The binder covers a stretch of the phage XkdN-like tail assembly chaperone (TAC) from Geobacteraceae where several helices meet, together with a neighbouring loop. This surface mixes hydrophobic side chains with charged and polar ones. The starting design is a 67-residue minibinder with two helices joined by a glycine-rich loop.

Target sequence: MALVTLNTAEAANRGRAVALLHPATQVPIGIRFFVLGSDSEEFKRITRRQEAARLEKQKKTRRGVYLSTPEENEANALDLLCGLTTGWEEDVKDADGKVTGTRPDIEINEGEFVKFSPESVRRIYSDLGFSWIREQIDSEIGDRRDFLPSAKKS

Starting design: MRRSAAELRRMRRQLRAIQRRIRAMRAAFRRRRRNGHHGGGGVTARQNYRNAVDDANELMRVLRENA

All structures and outcomes here come from a structural model, so they are plausible predictions that no experiment has checked. Each variant is built on and compared with the reference, the best design up to that point. Mutated residues always belong to the binder, and target residues are identified as such.

The first variant changes Arg2 to Tyr, Asp55 to Thr and Arg61 to Tyr. The arginines contribute little contact, whereas Asp55, on the second helix, forms a salt bridge with target Arg54, rests against target Leu67 and hydrogen-bonds to the backbone and side chain of target Ser68. The combination is predicted to be deleterious. Neither tyrosine finds a partner, and Thr55 keeps only the leucine contact. Losing the carboxylate, which served two polar partners at once, is the likeliest cause.

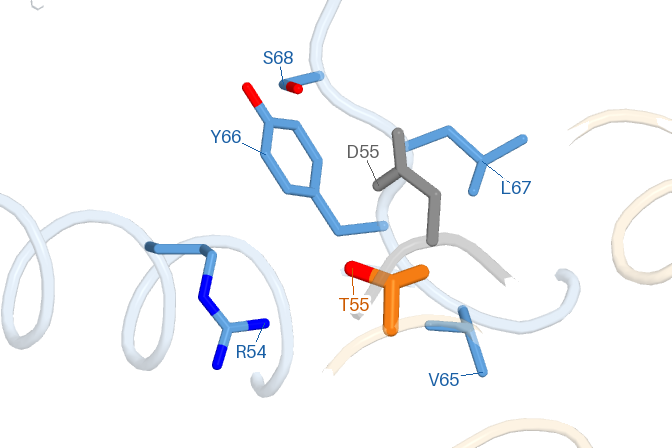
Asp55 to Thr near target Arg54, Leu67 and Ser68, with the old side chain gray, the new one orange and target residues blue. Here and below, any dashes link polar atoms that lie close in one sampled model; a bond that most other predictions lack is treated as absent in the text.

Met1 to Leu is paired with His37 to Trp. Met1 grazes target Arg63, and His37, in the connecting loop, has no lasting partner. The predicted effect is neutral. Leu1 lies against target Arg63 while Trp37 stays unengaged, so the extra hydrophobic surface seems to offer little here.

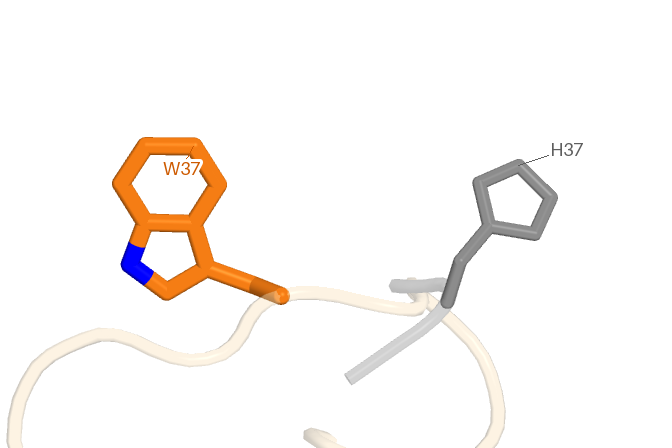
His37 to Trp, with the old binder laid onto the new pose and no target residue close enough to draw.

Next, His37 goes to Tyr and Gln47 to Phe. His37 is free, but Gln47, on the second helix, touches target Asn76 and hydrogen-bonds to target Gln50 and the backbone of target Ala77. The modelled interaction gets much weaker. Tyr37 contacts nothing steadily, and Phe47 lies against target Thr47 and Gln50, without the contacts to residues 76 and 77. The ring probably fits this site poorly.

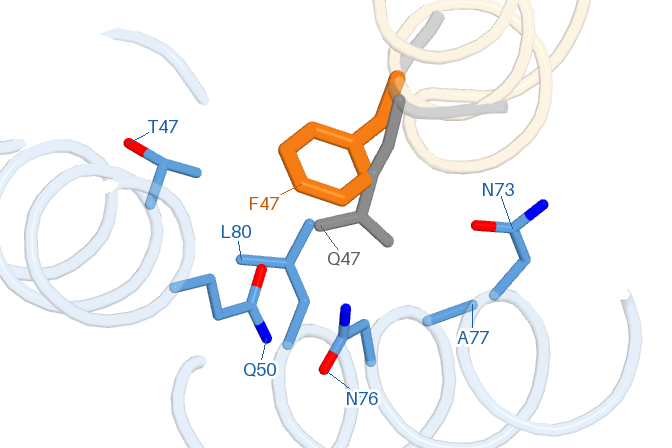
Gln47 to Phe among target Thr47, Gln50, Asn76, Ala77 and Leu80.

Another variant combines His38 to Glu, Gly42 to Thr and Gln47 to Ile. His38 rests on target Asp143, Gly42 skims target Asp138 and Ser139, and Gln47 holds the polar contacts just described. This set is predicted to be beneficial and becomes the reference. Glu38 sits against target Arg144 and Arg145, which suit its charge, and Thr42 fills space over target Asp138 and Ser139. Ile47 meets target Asn76, Ala77 and Leu80, suggesting that compact hydrophobic packing can replace the glutamine's hydrogen bonds. Binder His37 also gains a hydrogen bond to target Asp143. No single mutation can be given the credit.

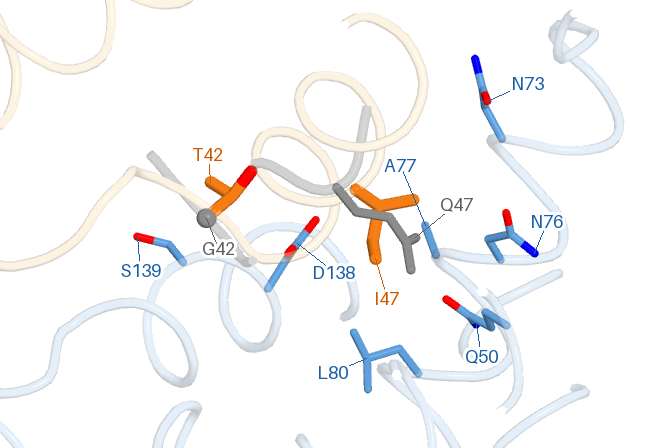
Gln47 to Ile and Gly42 to Thr, with target Asn76, Ala77, Leu80, Asp138 and Ser139.

Asn48 to Asp comes with Asp55 to Glu. Asn48 is at the edge of target Asn73, and Asp55 engages target Arg54, Leu67 and Ser68. The modelled interaction is essentially unchanged. Asp48 remains peripheral, and Glu55 preserves the salt bridge and both hydrogen bonds, so the site appears to accept a longer acid.

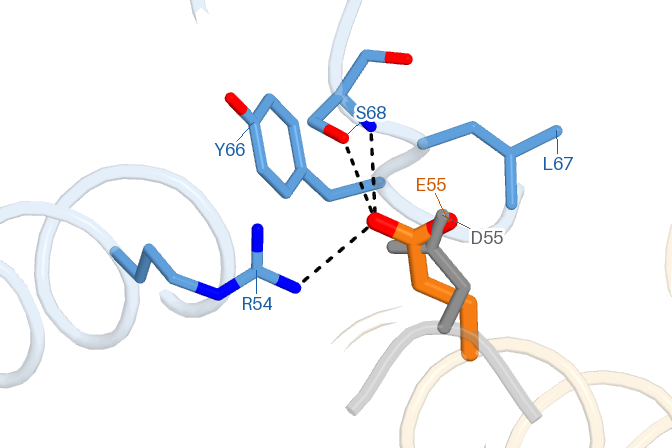
Asp55 to Glu beside target Arg54, Leu67 and Ser68.

Asp55 to Glu is then combined with Gly39 to Asn, at a loop position that only brushes target Gly142 and Arg144. Again the prediction is neutral. Glu55 retains the aspartate's polar contacts, and Asn39 hydrogen-bonds to the backbone of target Gly142. The loss of a bond between binder Arg46 and target Ser38 may offset that gain.

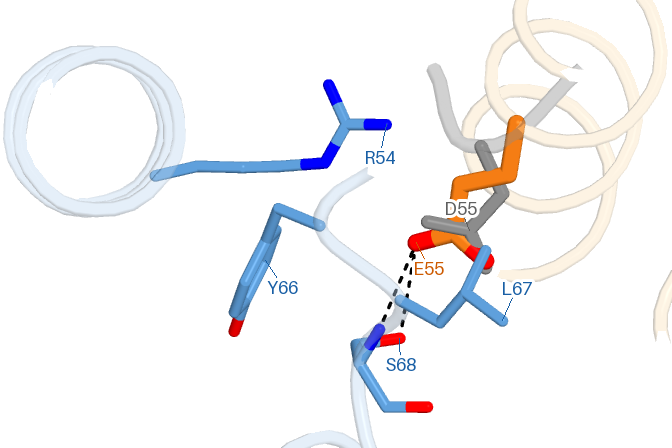
Asp55 to Glu with target Arg54, Tyr66, Leu67 and Ser68.

Gln14 to Ile and His37 to Glu alter a first-helix residue that just reaches target Leu67 and the histidine bonded to target Asp143. Together they are predicted to be neutral. Ile14 comes no closer, and Glu37 gives up the bond for a glancing contact with target Arg145. That hydrogen bond looks dispensable.

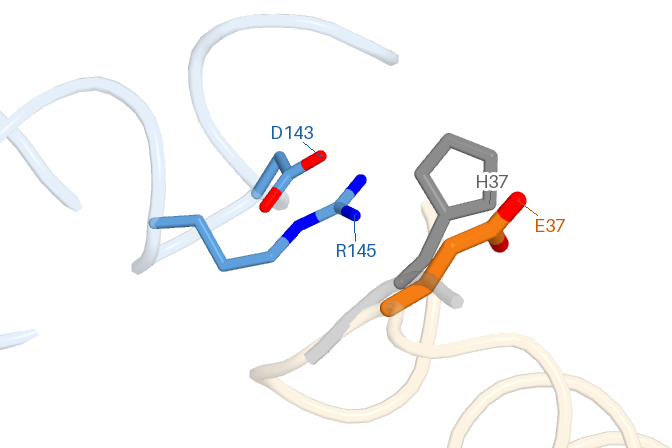
His37 to Glu near target Asp143 and Arg145.

In the following variant, Arg3 becomes Phe and Leu59 becomes Trp. Arg3 hydrogen-bonds to the backbone of target Arg63, and Leu59, late in the second helix, covers target Val65 and Leu67. The modelled interaction weakens. Phe3 trades the bond for contact with target Gly64, and Trp59 touches the same pair as the leucine. Binder Asp55 packs less closely on target Ser68, which could reflect crowding by the indole, though the contacts do not settle the cause.

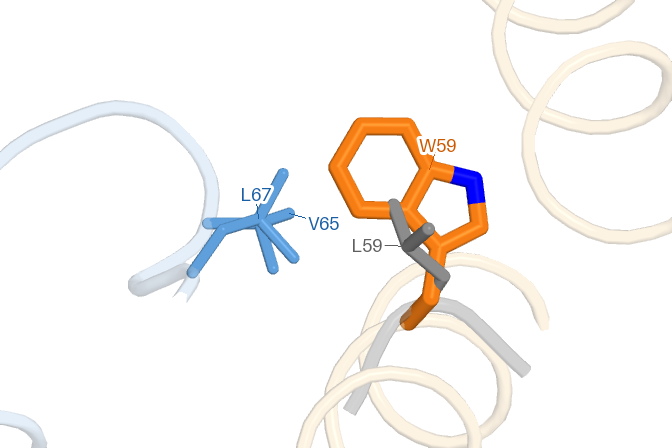
Leu59 to Trp against target Val65 and Leu67.

Arg2 to Gly, Arg3 to Trp and Asn48 to Glu are applied together. Arg3 has its bond to the backbone of target Arg63, while Arg2 and Asn48 lightly touch target Arg63 and Asn73, respectively. Their net effect is predicted to be neutral. Gly2 has no partner, Trp3 lies on target Arg63 and Gly64, and Glu48 reaches target Asn73. Since position 3 accepts a large ring here, Trp59 becomes the likelier problem in the previous variant.

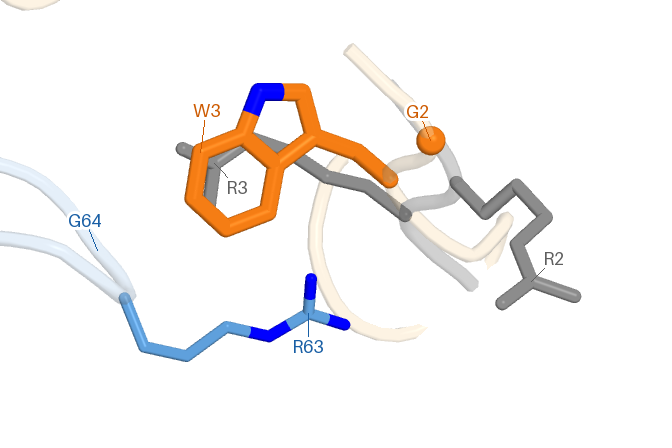
Arg3 to Trp and Arg2 to Gly beside target Arg63 and Gly64.

The next mutations are Arg32 to Tyr, Thr42 to Tyr and Asp55 to Trp. Arg32, on the first helix, grazes target Ser139 and Asp143, Thr42 covers target Asp138 and Ser139, and Asp55 pairs with target Arg54 and Ser68. The result is predicted to be strongly deleterious. The model cannot place the binder reliably, so no new contacts can be read. Removing the acid and putting rings at two closely engaged positions are both plausible causes.

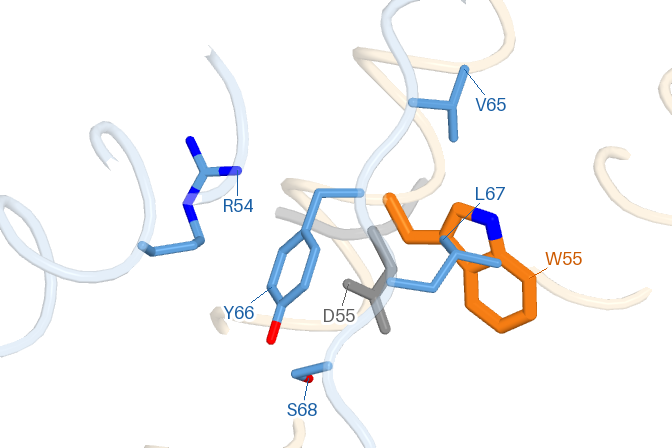
Asp55 to Trp, shown with target Arg54, Val65, Leu67 and Ser68.

Arg32 to Tyr also appears with Ile47 to His and Asp55 to Tyr. Here the peripheral arginine is replaced along with the isoleucine on target Asn76, Ala77 and Leu80 and the aspartate bridging to target Arg54. The modelled interaction is far weaker. Tyr32 stays marginal. His47 keeps target Leu80 but otherwise turns to target Thr47 and Gln50, much as Phe47 did. Tyr55 retains one hydrogen bond to target Ser68 and cannot form the salt bridge. Both core substitutions probably contribute.

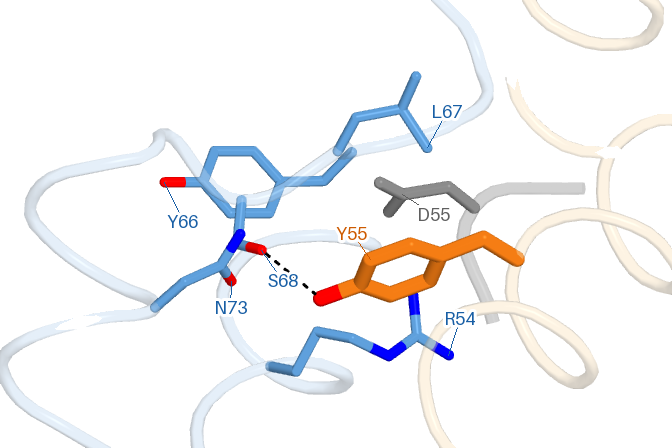
Asp55 to Tyr near target Arg54, Leu67 and Ser68.

Val43 to Lys, Asp54 to Trp and Asp55 to Thr all fall on the second helix. Val43 nestles among target Leu80, Leu81 and Ile141, and both aspartates form salt bridges with target Arg54. A large deleterious effect is predicted, and no dependable binding mode emerges. The variant puts a charge into a hydrophobic patch and strips the arginine of both acidic partners, either of which could be responsible.

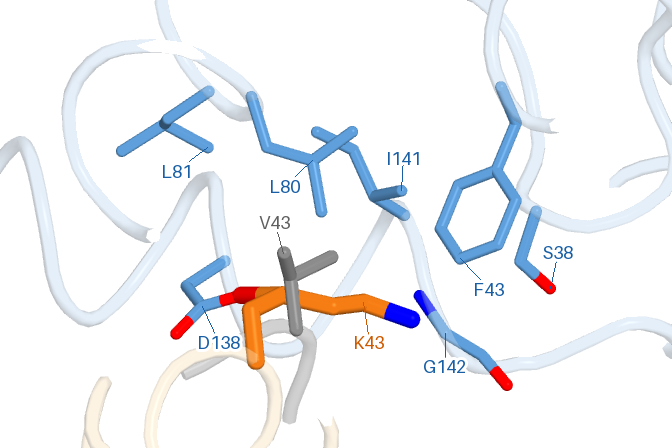
Val43 to Lys among target Phe43, Leu80, Leu81 and Ile141.

Arg50 to Tyr accompanies Glu58 to Trp. Arg50 hydrogen-bonds to target Gln50 and forms a salt bridge with target Glu51, while Glu58 rests on target Gln58 and Val65. The modelled interaction weakens sharply. Tyr50 has no steady partner, and Trp58 keeps only the valine. Long polar side chains seem better matched than rings to this largely polar face.

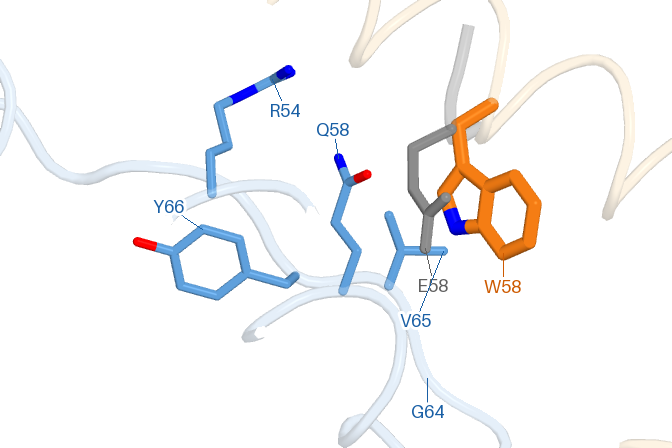
Glu58 to Trp near target Arg54, Gln58 and Val65.

A further variant takes Gly39 to Glu, Arg46 to Asn and Asn51 to Gln. Gly39 skims target Gly142 and Arg144, Arg46 hydrogen-bonds to target Ser38, and Asn51 to target Asn73. These mutations are predicted to be deleterious. Glu39 gains a salt bridge with target Arg144, but Asn46 loses touch with the target and Gln51 meets target Asn73 without a hydrogen bond. The new ion pair apparently cannot compensate for the changed side-chain lengths along the helix.

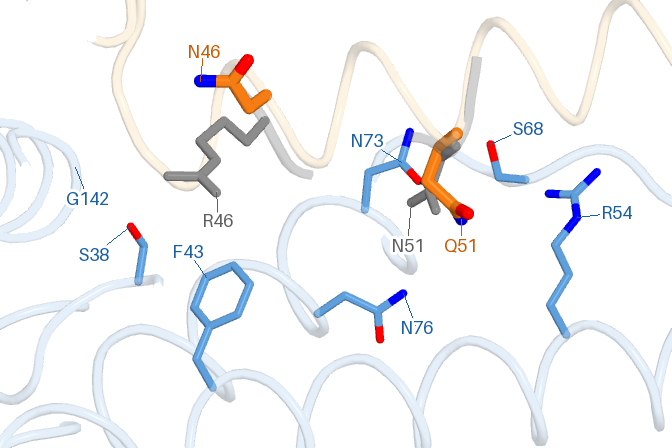
Asn51 to Gln and Arg46 to Asn, with target Ser38, Asn73, Asn76 and Gly142.

Gln14 to Tyr is combined with Leu59 to Asn. Gln14 is on the fringe of target Leu67, and Leu59 covers both that residue and target Val65. The modelled interaction gets weaker. The binder shifts position, and both new side chains touch target Val65 instead of Leu67. A small polar amide is probably a poor cover for this hydrophobic pair, although the tyrosine may also drive the shift.

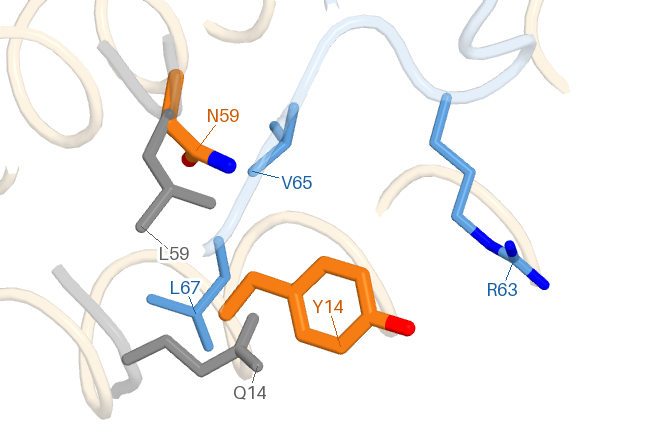
Leu59 to Asn and Gln14 to Tyr near target Arg63, Val65 and Leu67.

Arg3 to Ala and Glu58 to Gln replace the residue bonded to the backbone of target Arg63 and the one lying on target Gln58 and Val65. The modelled interaction gets stronger, and this variant becomes the reference. Binder Gln58 keeps both contacts and adds a hydrogen bond to the backbone of target Tyr66, plausibly because an amide can donate where a carboxylate cannot. Ala3 makes little contact, but binder Glu7 gains a salt bridge with target Arg62 and binder Met11 settles on target Arg63. Less positive charge beside those arginines may help, though the two mutations are not separated.

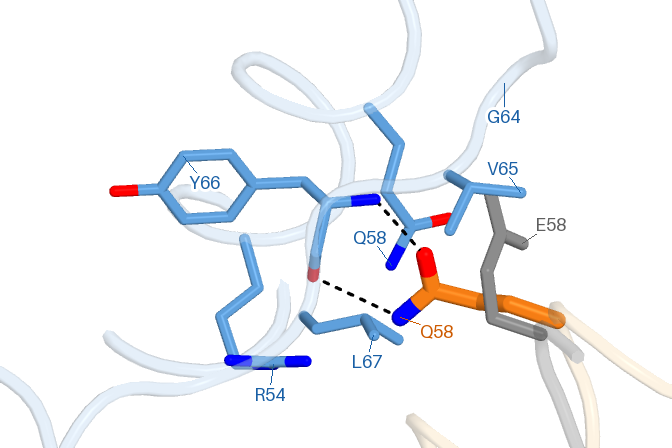
Glu58 to Gln with target Gln58, Val65 and Tyr66.

Gly39 to Asn returns, now with Val43 to Ala. Gly39 brushes target Arg144, while Val43 contacts target Leu80, Leu81 and Ile141 and bonds through its backbone to target Asp138. The predicted outcome is neutral. Ala43 loses the leucines but keeps the isoleucine and the backbone bonds, and Asn39 again bonds to target Gly142. Either the backbone matters more than side-chain size at position 43, or the asparagine masks a loss.

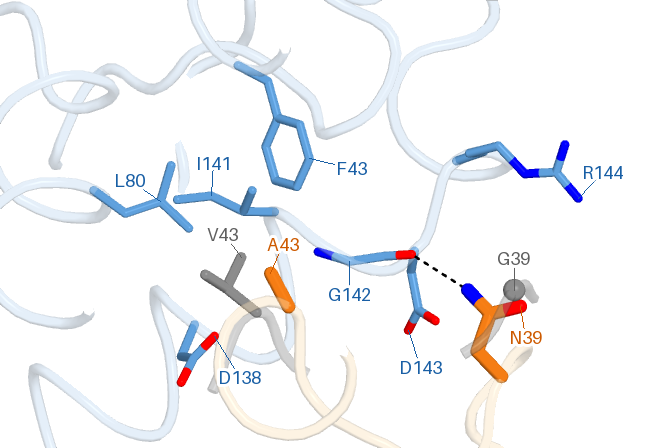
Val43 to Ala and Gly39 to Asn, with target Leu80, Asp138, Ile141 and Gly142.

Ala3 to Phe and Ser4 to Ala, both at positions just touching target Arg63, are joined by Asp55 to Glu at the acid serving target Arg54 and Ser68. The modelled interaction stays about level. Phe3 lies on target Arg63, Ala4 has no partner, and Glu55 keeps the salt bridge and hydrogen bonds. Both sites again appear to tolerate these kinds of replacement.

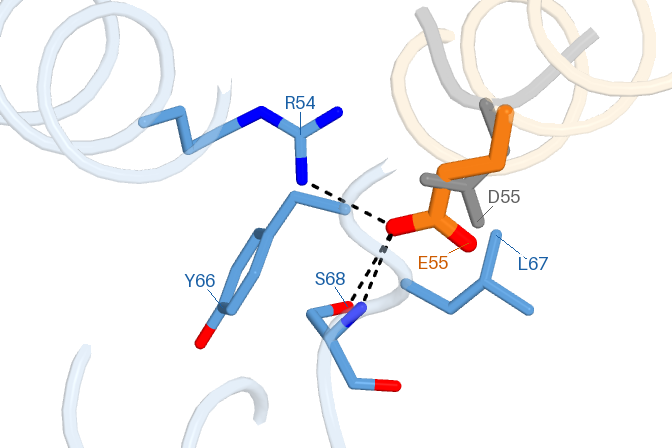
Asp55 to Glu next to target Arg54, Leu67 and Ser68.

The best design overall carries Arg3 to Ala, His38 to Glu, Gly42 to Thr, Gln47 to Ile and Glu58 to Gln. It is predicted to improve on the start, and its interface is modelled with confidence.

Final design: MRASAAELRRMRRQLRAIQRRIRAMRAAFRRRRRNGHEGGGTVTARINYRNAVDDANQLMRVLRENA

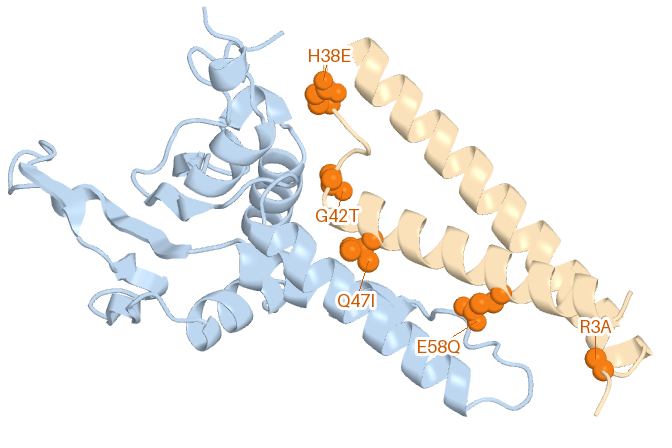
The final complex, with the target pale blue, the binder pale orange and side chains that differ from the start as orange spheres.

The predictions favor a binder whose second helix carries the interface, although grouped mutations make each preference an inference. At its start, binder residues 43 and 44 hydrogen-bond to target Asp138, with Val or Ala at 43 and Ile at 47 facing the hydrophobic patch around target Leu80. In the middle, they favor keeping Arg46, Arg50 and Asn51 as polar partners and Asp54 beside target Arg54. Position 55 needs an acid, Asp or Glu, to join target Arg54 and Ser68. Further along, Gln58 suits the backbone of target Tyr66, and Leu59 suits target Leu67. In the binder's loop, Glu38 near target Arg144 and Thr42 over target Asp138 accompany a predicted gain, while position 37 and the first few residues are permissive. The changes to avoid are those seen only in designs with weaker predicted binding: rings at binder positions 42, 47, 50, 54, 55, 58 or 59, lysine at 43, a small polar residue at 59, and loss of the acid at 55.